The target is Internalin from Paenibacillus.

Target sequence: MHKTQLEFDEAIKDKDIEILKIWNCKIKDYSKLNSLTRLEELEIFSFEGTLSDICNLMNLSKLRLIHMPKVNKLDELALLTNLVELSLESLPSWDSSGKTLVFDNFIPIGQLSNLKKLVIMKGIVKEHGLKPLGQLKKLQKFETDNTFSMYDFAWLSSQLGDVDCKYFKSYHEVSYSQCKKCGSNKVRLAGVTRNGLLCPNCNKNKILEHEQIFNDIVSASK

Starting binder sequence: SRIDAILAPYADDLDDEQLQDLALILRVRFDFERLQAEIEALATGTAPPEQRRRSVREAENPFAR

A model of the two together, with the target as the first chain:
Amino acid sequence: MHKTQLEFDEAIKDKDIEILKIWNCKIKDYSKLNSLTRLEELEIFSFEGTLSDICNLMNLSKLRLIHMPKVNKLDELALLTNLVELSLESLPSWDSSGKTLVFDNFIPIGQLSNLKKLVIMKGIVKEHGLKPLGQLKKLQKFETDNTFSMYDFAWLSSQLGDVDCKYFKSYHEVSYSQCKKCGSNKVRLAGVTRNGLLCPNCNKNKILEHEQIFNDIVSASK
Amino acid sequence: SRIDAILAPYADDLDDEQLQDLALILRVRFDFERLQAEIEALATGTAPPEQRRRSVREAENPFAR
């Protein structure tokens, strides 16, 4: 047993813990987390476990995982019905393998009917795209990066309406980059990962074409 | 935002994927700084009563390389 594992095992003897944050610890056995039945918030950076280690935390309202290489199947998330905030932040460069984490599908997330905030960073999904997230009728904020298609973003925007998400518009302004010719802040095109940072004046026709396609998808999906 | 200000000098030299990766790393770094402050507040007894119910914050500095 590692020294860090011993420290973890000792700390969780207090079964009344409501908030637990574990950052970059050397823990190999997370299974005792399920005994923390009062836990309301859990945050783990460098999570080498699986969702079976936490799927019995019925009072959990906030879950944040940062670098979770074994969490590609999300099925047990559906058991955490009290979740209000969920954050899955993939860091593919962190584990030196360079492997991108690919989630099987987001159907279990779509069943979290109390969810108000969703964060998915560097998320790649094998099946169904963002479609299961259309069921999240209480969602207020979807924070993500530009790893999904324009179709996925446009379609989801048509289903969810008033959600705070940068990619529910066909493009958005960025403040860190200006056009060298005209000085305007550039815009980032939703669903375009390569060459999608454009000047609104110099690349006007490309931006308008992208916007028309985005809007056509939204209209067809209502 | 603080992340946007840090990224601005490099925006011309990096592509979209590189900028997104750097922004994510900076986000995790700032969250670590917040966690460090929280751990210190608990150790000095200056944290609010609710925060004193936190038990495990074992943090090894992931950016100390």

Every structure and outcome here is a computed prediction; none has been measured.

What does Leu7Asn, in the binder's first helix, do to the starting design?

Prediction: The mutant ranks far lower. Leu7 has no consistent partner on the target, so contacts do not explain why the binder can no longer be placed reliably. Asparagine, being polar and a poor helix former, may unsettle the binder's own fold. The starting design remains the current lead.

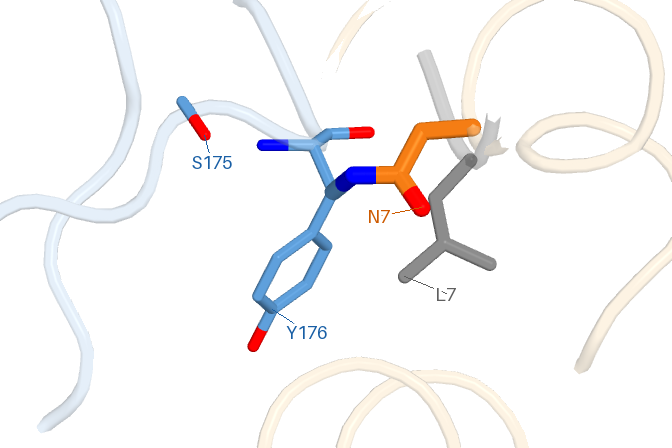
Leu7Asn with target Ser175 and Tyr176, showing the old side chain in gray, the new one in orange and target residues in blue. The close-ups each come from a single predicted structure, whose polar contacts are dashed; the text goes by what most predictions agree on, which may be fewer bonds.

How does Asp16Gly, in the second helix, fare together with Glu58Lys, in the binder's strand?

Prediction: The pair is predicted to be very damaging and is dropped. Asp16 forms a salt bridge with target Arg188, while Glu58 lies near target Glu7 and hydrogen-bonds backbone to backbone with target Trp23. Lysine might relieve the repulsion from Glu7, but glycine gives up the bridge and may loosen the helix. The mutant's placement is uncertain, and neither change can be singled out.

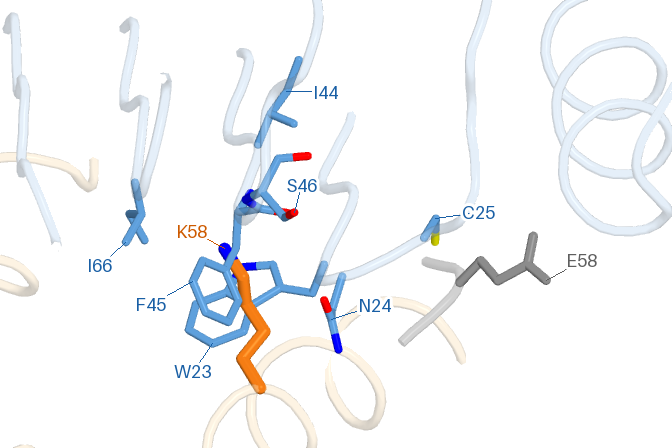
Glu58Lys, overlaid on the earlier pose, with target Trp23, Asn24, Cys25 and Phe45.

What follows from Phe32Val, in the second helix?

Prediction: The mutant comes out far behind the current lead. Phe32 rests against target Trp23; with valine, no convincing complex emerges. A short, branched side chain probably covers the indole ring less well and is less suited to a helix.

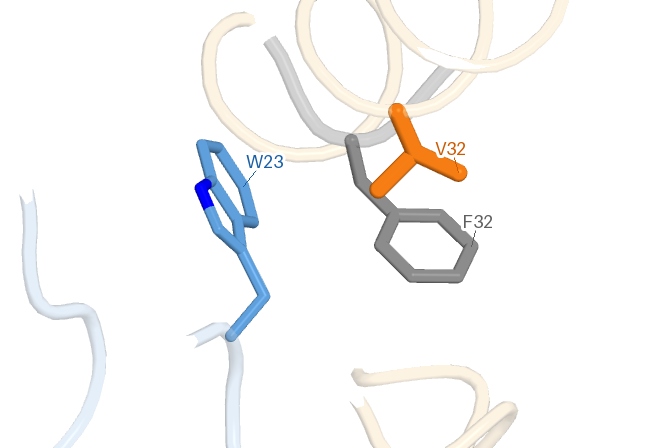
Phe32Val with target Trp23.

What about its neighbor, changed by Asp31Tyr?

Prediction: This is predicted to diminish binding sharply, so Asp31 stays. The aspartate lies against target Trp23 and pairs with target Arg64. Tyrosine brings bulk without the negative charge, which may be why the mutant finds no settled position.

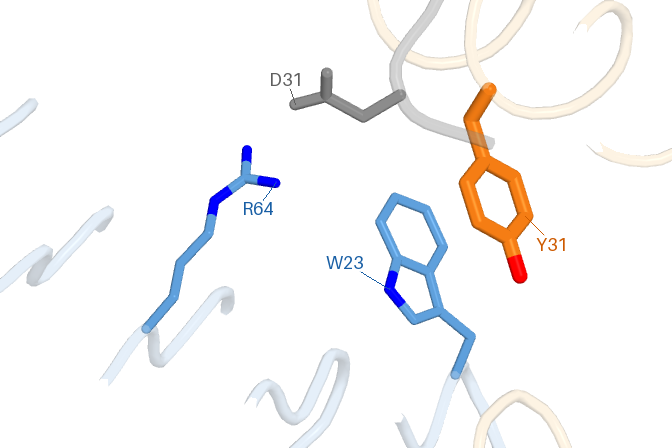
Asp31Tyr, overlaid on the earlier pose, with target Trp23 and Arg64.

How does the design respond to Ala11Arg and Asp12Leu, both in the first helix?

Prediction: It ranks much lower, and neither change is kept. Ala11 nestles against target Tyr176 and Ser177, and Asp12 forms a salt bridge with target Lys180. The mutant's contacts cannot be trusted, but crowding at position 11 and the lost charge pair at 12 are both plausible causes.

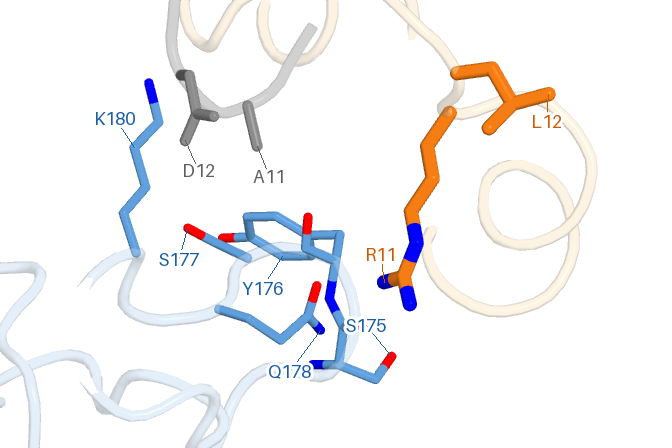
Ala11Arg and Asp12Leu, overlaid on the earlier pose, with target Tyr176, Ser177 and Lys180.

What is the effect of Gln20Tyr, in the second helix, with Arg53Tyr, in the loop before the strand?

Prediction: The mutant ranks lower, though less drastically than the preceding ones, and is set aside. Gln20 hydrogen-bonds to the backbone of target Asn146, and Arg53 pairs with target Glu18. Tyrosine matches neither glutamine's geometry nor arginine's charge, so either change could account for the doubtful placement.

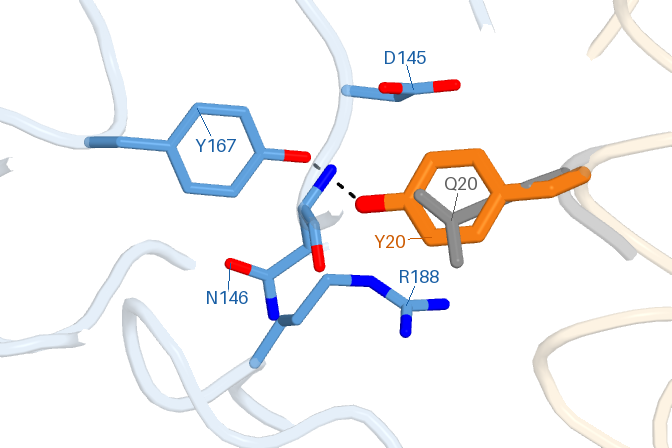
Gln20Tyr with target Asp145, Asn146, Tyr167 and Arg188.

What happens when position 11 changes alone, as Ala11Leu?

Prediction: The change is predicted to be highly damaging. Alanine's fit against target Tyr176 and Ser177 gives way to an ill-defined complex. Together with the earlier arginine mutant, this suggests there is room only for a small side chain. Ala11 is retained.

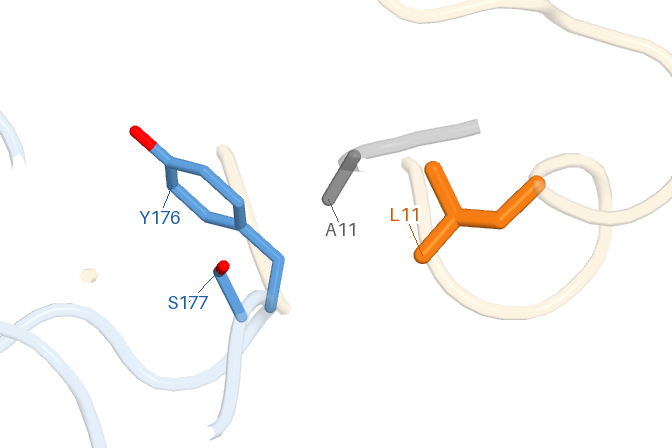
Ala11Leu, overlaid on the earlier pose, with target Tyr176 and Ser177.

Where does a mutant with Asp31Ile, in the second helix, and Val56Met, in the strand, rank?

Prediction: It falls far below the current lead. Isoleucine cannot reproduce the salt bridge from Asp31 to target Arg64, and methionine may be too long where Val56 meets target Leu20. No dependable arrangement is found. A need for the acid would fit Asp31Tyr too, although Val56Met may contribute.

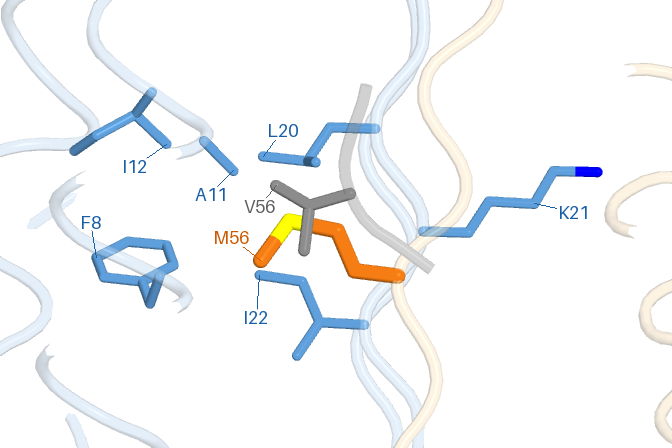
Val56Met, overlaid on the earlier pose, with target Phe8, Ala11, Leu20 and Ile22.

What do Arg27Leu and Phe32Glu do together in the second helix?

Prediction: They are predicted to diminish binding greatly and are discarded. Although close to the like charge of target Arg64, Arg27 bridges to target Glu89 and Glu143. Leucine cannot pair with these acids, and glutamate puts a charge where Phe32 covered target Trp23. Either loss could leave the binder without a clear orientation.

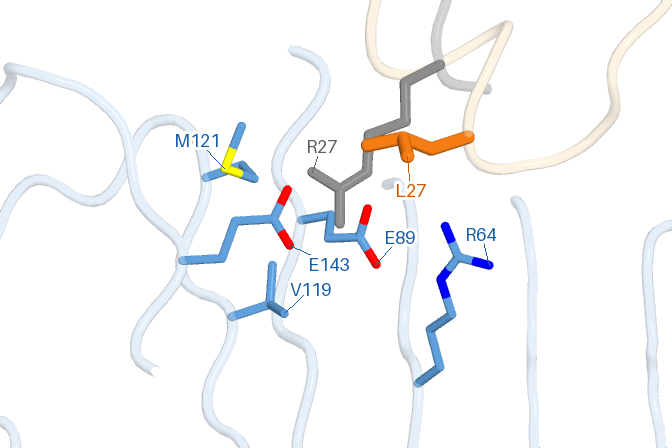
Arg27Leu with target Arg64, Glu89, Met121 and Glu143.

How do Asp12Trp and Asp16Trp fare, on either side of the turn between the helices?

Prediction: The mutant comes out far behind, leaving the current lead unchanged. The aspartates pair with target Lys180 and Arg188, respectively, whereas the tryptophans yield no reliable fit. Every mutant so far lacking either acid has ranked poorly, which suggests this basic patch favors negative partners, though neither acid has been changed alone.

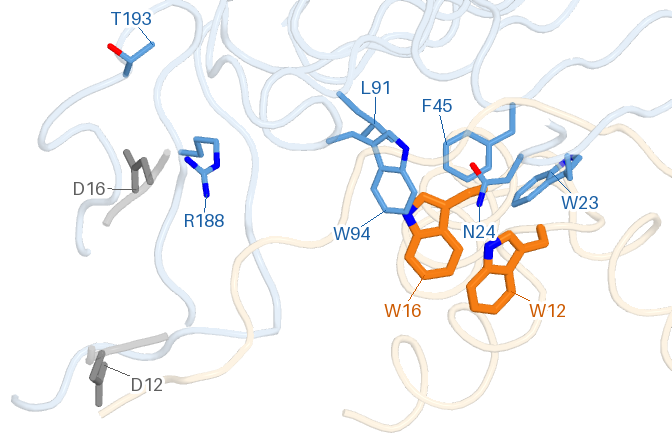
Asp12Trp and Asp16Trp, overlaid on the earlier pose, with target Trp23, Phe45, Trp94 and Arg188.

What comes of Glu17His, in the second helix, with Ala59Val, in the strand?

Prediction: The pair is predicted to be advantageous, and this mutant becomes the current lead. Position 17 only grazes target Lys122, before and after. Ala59 scarcely reaches target Trp23 and Cys25, whereas valine sits against Trp23. Elsewhere, binder Leu24, Arg54 and Glu58 gain contact with target Lys122, Asp16 and Ala11, respectively, while Leu35 loses touch with target Lys21. Better coverage of the tryptophan is a reasonable explanation, but the two changes are not separated here.

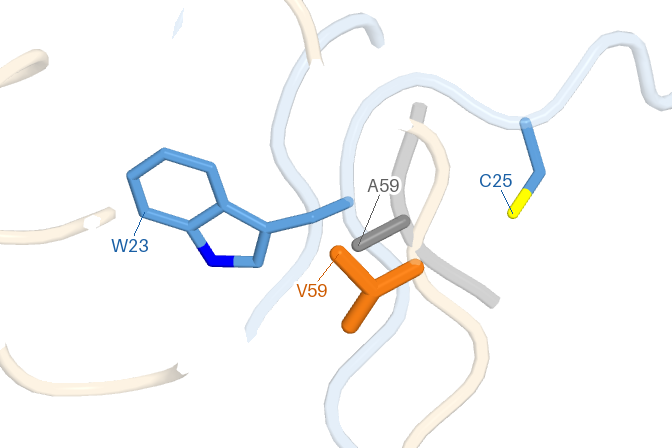
Ala59Val with target Trp23 and Cys25.

What results from adding Asp4Trp and Asp12Thr to the first helix?

Prediction: The mutant ranks far lower, so both aspartates stay. Asp4 hydrogen-bonds to target Ser175 and leans on target Tyr176, while Asp12 pairs with target Lys180. The new complex is too uncertain to read, but tryptophan may be too bulky for the first site and threonine lacks the charge for the second.

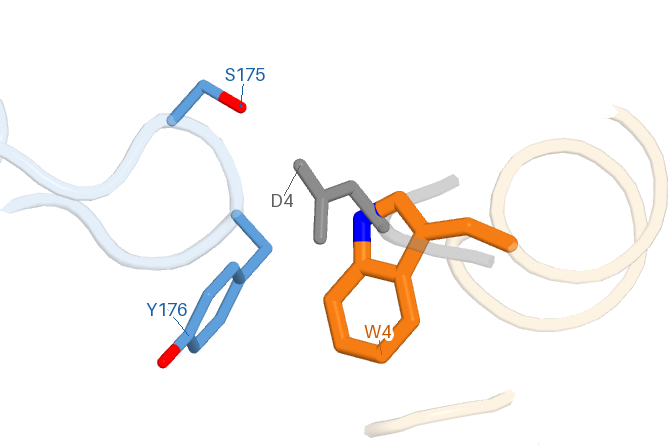
Asp4Trp with target Ser175 and Tyr176.

How does Arg57Tyr, in the strand, compare with the current lead?

Prediction: It is predicted to boost binding and is carried forward. Arg57 holds a positive charge near target Lys21. Tyrosine instead lies against that lysine, and binder Leu35 regains its own contact with it. The benefit probably comes from removing repulsion while offering a ring to the lysine's hydrocarbon stem.

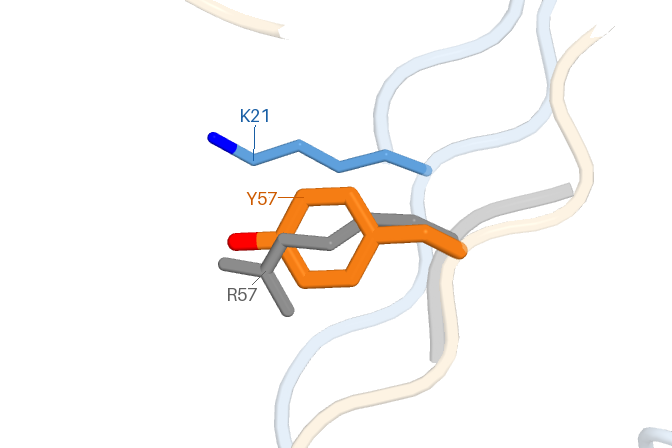
Arg57Tyr with target Lys21.

What is expected of Ala8Leu, in the first helix, with Leu19Lys, in the second?

Prediction: The combination is predicted to be severely damaging and is not kept. In the current lead, Ala8 and Leu19 both touch target Tyr176. Enlarging one and charging the other may spoil the nonpolar seat for that ring, although the mutant cannot be positioned well enough to tell.

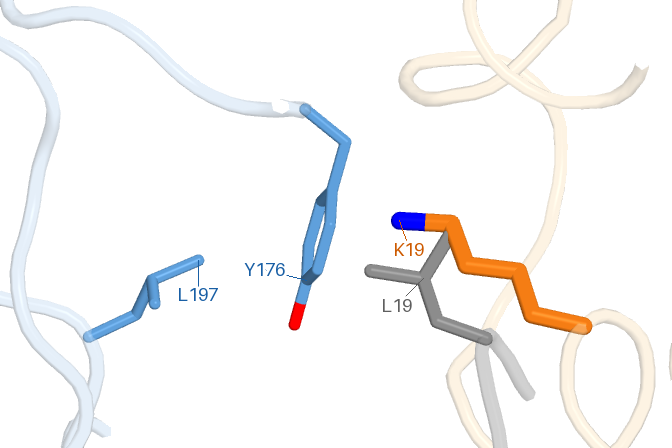
Leu19Lys with target Tyr176 and Leu197.

How does the strand take Val59Met and Glu60Arg?

Prediction: The mutant comes out far behind and is dropped. In the current lead, Val59 rests on target Trp23. Glu60 touches target Met1, His2, Lys3 and Asn24 and hydrogen-bonds to the backbones of Lys3 and Trp23.

In the mutant, the binder shifts. Met59 reaches target Glu7, Phe8, Ile22 and Cys25 and makes backbone hydrogen bonds with Lys21 and Trp23, while Arg60 merely lies against Trp23. Binder Arg54 trades its backbone bonds to target Glu18 and Ile19 for contact with Ile19 and salt bridges to Glu40 and Glu41, and binder Leu7 leaves target Tyr176. The strand appears to slip by one residue, at a cost the new contacts do not repay.

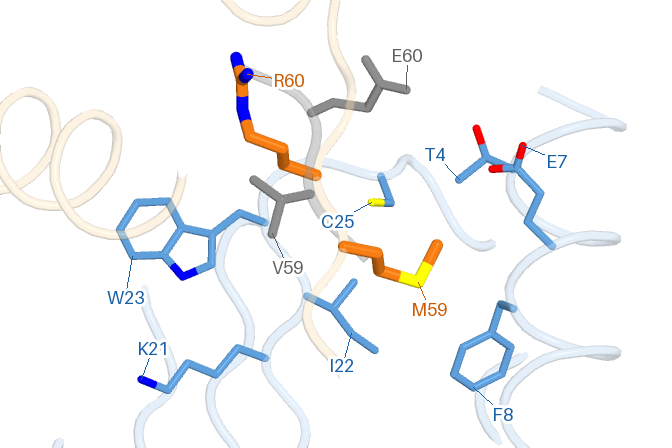
Val59Met and Glu60Arg with target Glu7, Phe8, Lys21, Ile22, Trp23 and Cys25.

What does Asp21Trp do in the second helix?

Prediction: It is predicted to diminish binding steeply, and the current lead stands. Asp21 forms a salt bridge with target Lys122, while the mutant has no well-defined binding mode. The missing charge, the large ring or both may be responsible.

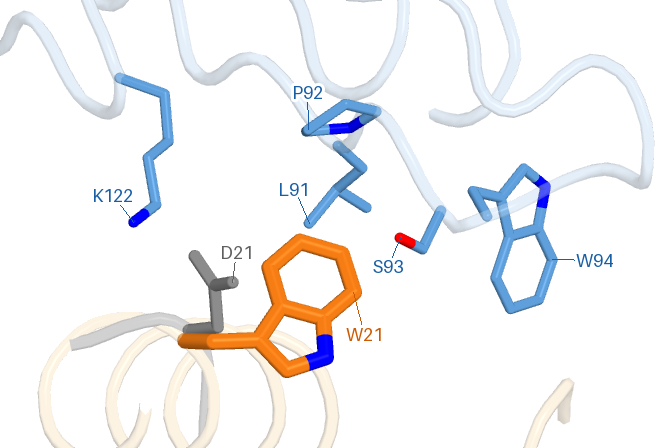
Asp21Trp with target Leu91, Trp94 and Lys122.

What if Gln36Ala, in the second helix, accompanies Val59Ala, which restores the strand's original residue?

Prediction: The mutant ranks much lower, so Gln36 and Val59 remain. Position 36 has no lasting target contact in either form. Ala59 only brushes target Trp23 and Cys25, and binder Leu7, Ser55 and Glu58 lose contact with target Tyr176, Ile19 and Ala11, respectively. This supports a role for valine against Trp23, though an indirect effect of Gln36Ala cannot be excluded.

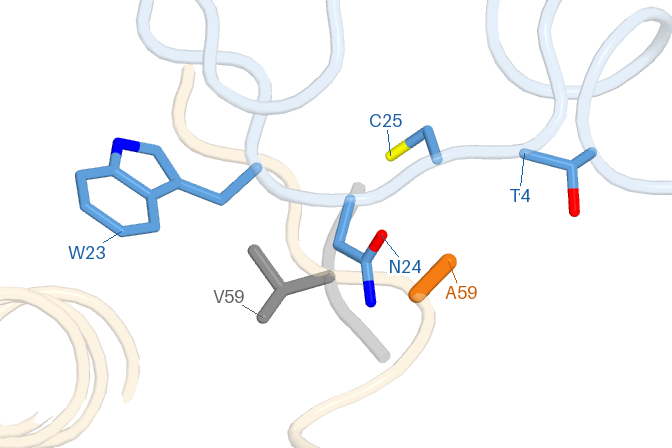
Val59Ala, with the old binder overlaid on the new pose, beside target Trp23, Asn24 and Cys25.

What is the outcome of Arg54Pro, in the loop, with Glu58Leu, in the strand?

Prediction: The mutant comes out ahead and becomes the current lead. Pro54 keeps the backbone hydrogen bonds to target Glu18 and Ile19 and now also rests on Glu18. Leu58 gives up glutamate's salt bridge to target Lys3 but still touches Lys3 and Ala11, preserves the backbone bonds to Lys21 and Trp23, and adds target Phe8 and Ile22. Binder Glu60 now pairs with Lys3, while Asp31 and Arg53 settle against target Arg64 and Glu18, respectively. Leucine may fill a hydrophobic pocket and proline may stiffen the loop; their shares of the gain are unknown.

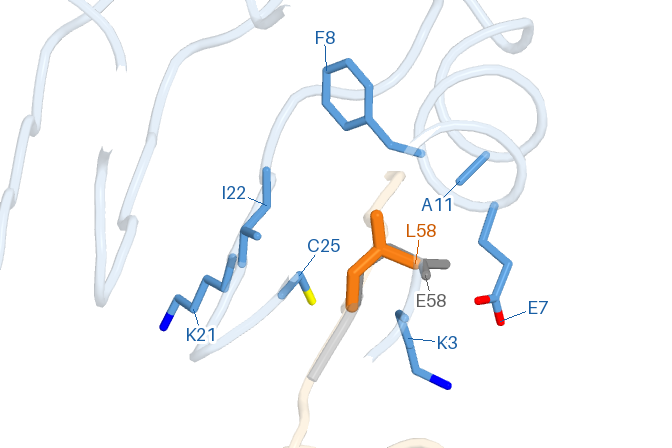
Glu58Leu with target Lys3, Phe8, Ala11 and Ile22.

The best design overall carries Glu17His, Arg54Pro, Arg57Tyr, Glu58Leu and Ala59Val, and ranks far higher than the start in the prediction.

Final binder sequence: SRIDAILAPYADDLDDHQLQDLALILRVRFDFERLQAEIEALATGTAPPEQRRPSVYLVENPFAR

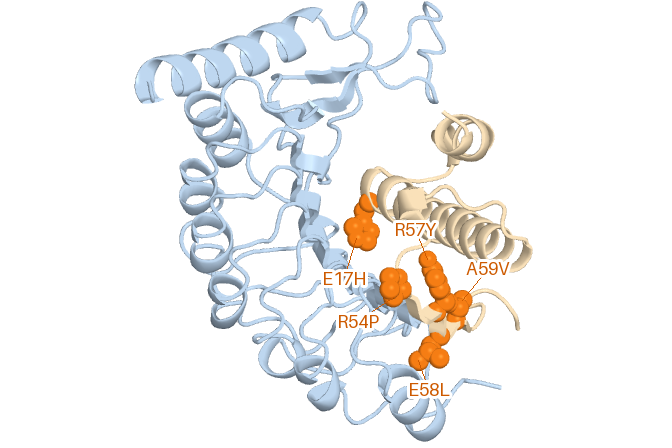
The whole final complex, with the target pale blue, the binder pale orange and side chains that differ from the start as orange spheres.

Against this target, the predictions favor a binder strand whose backbone pairs with target Ile19, Lys21 and Trp23. Every improved mutant makes that strand more hydrophobic: Tyr57 against target Lys21, Leu58 toward target Phe8 and Ile22, and Val59 on target Trp23. Only the tyrosine is tested alone. Binder Pro54 fits the approach to the strand, and Glu60 engages target Lys3.

On the helices, the predictions favor keeping the starting contacts. Nonpolar Leu24, Val28, Phe32 and Leu35 cover the target surface around Trp23, Phe45 and Leu91, while small Ala8 and Ala11 sit against target Tyr176. Binder acids at 12, 16, 21 and 31 meet target Lys180, Arg188, Lys122 and Arg64, respectively, and Arg27 meets target Glu89 and Glu143. The predictions argue against exchanging these charges for bulky neutral groups, enlarging Ala11, shrinking Phe32, putting asparagine at position 7, facing target Lys21 with a positive charge, or pushing the strand out of register.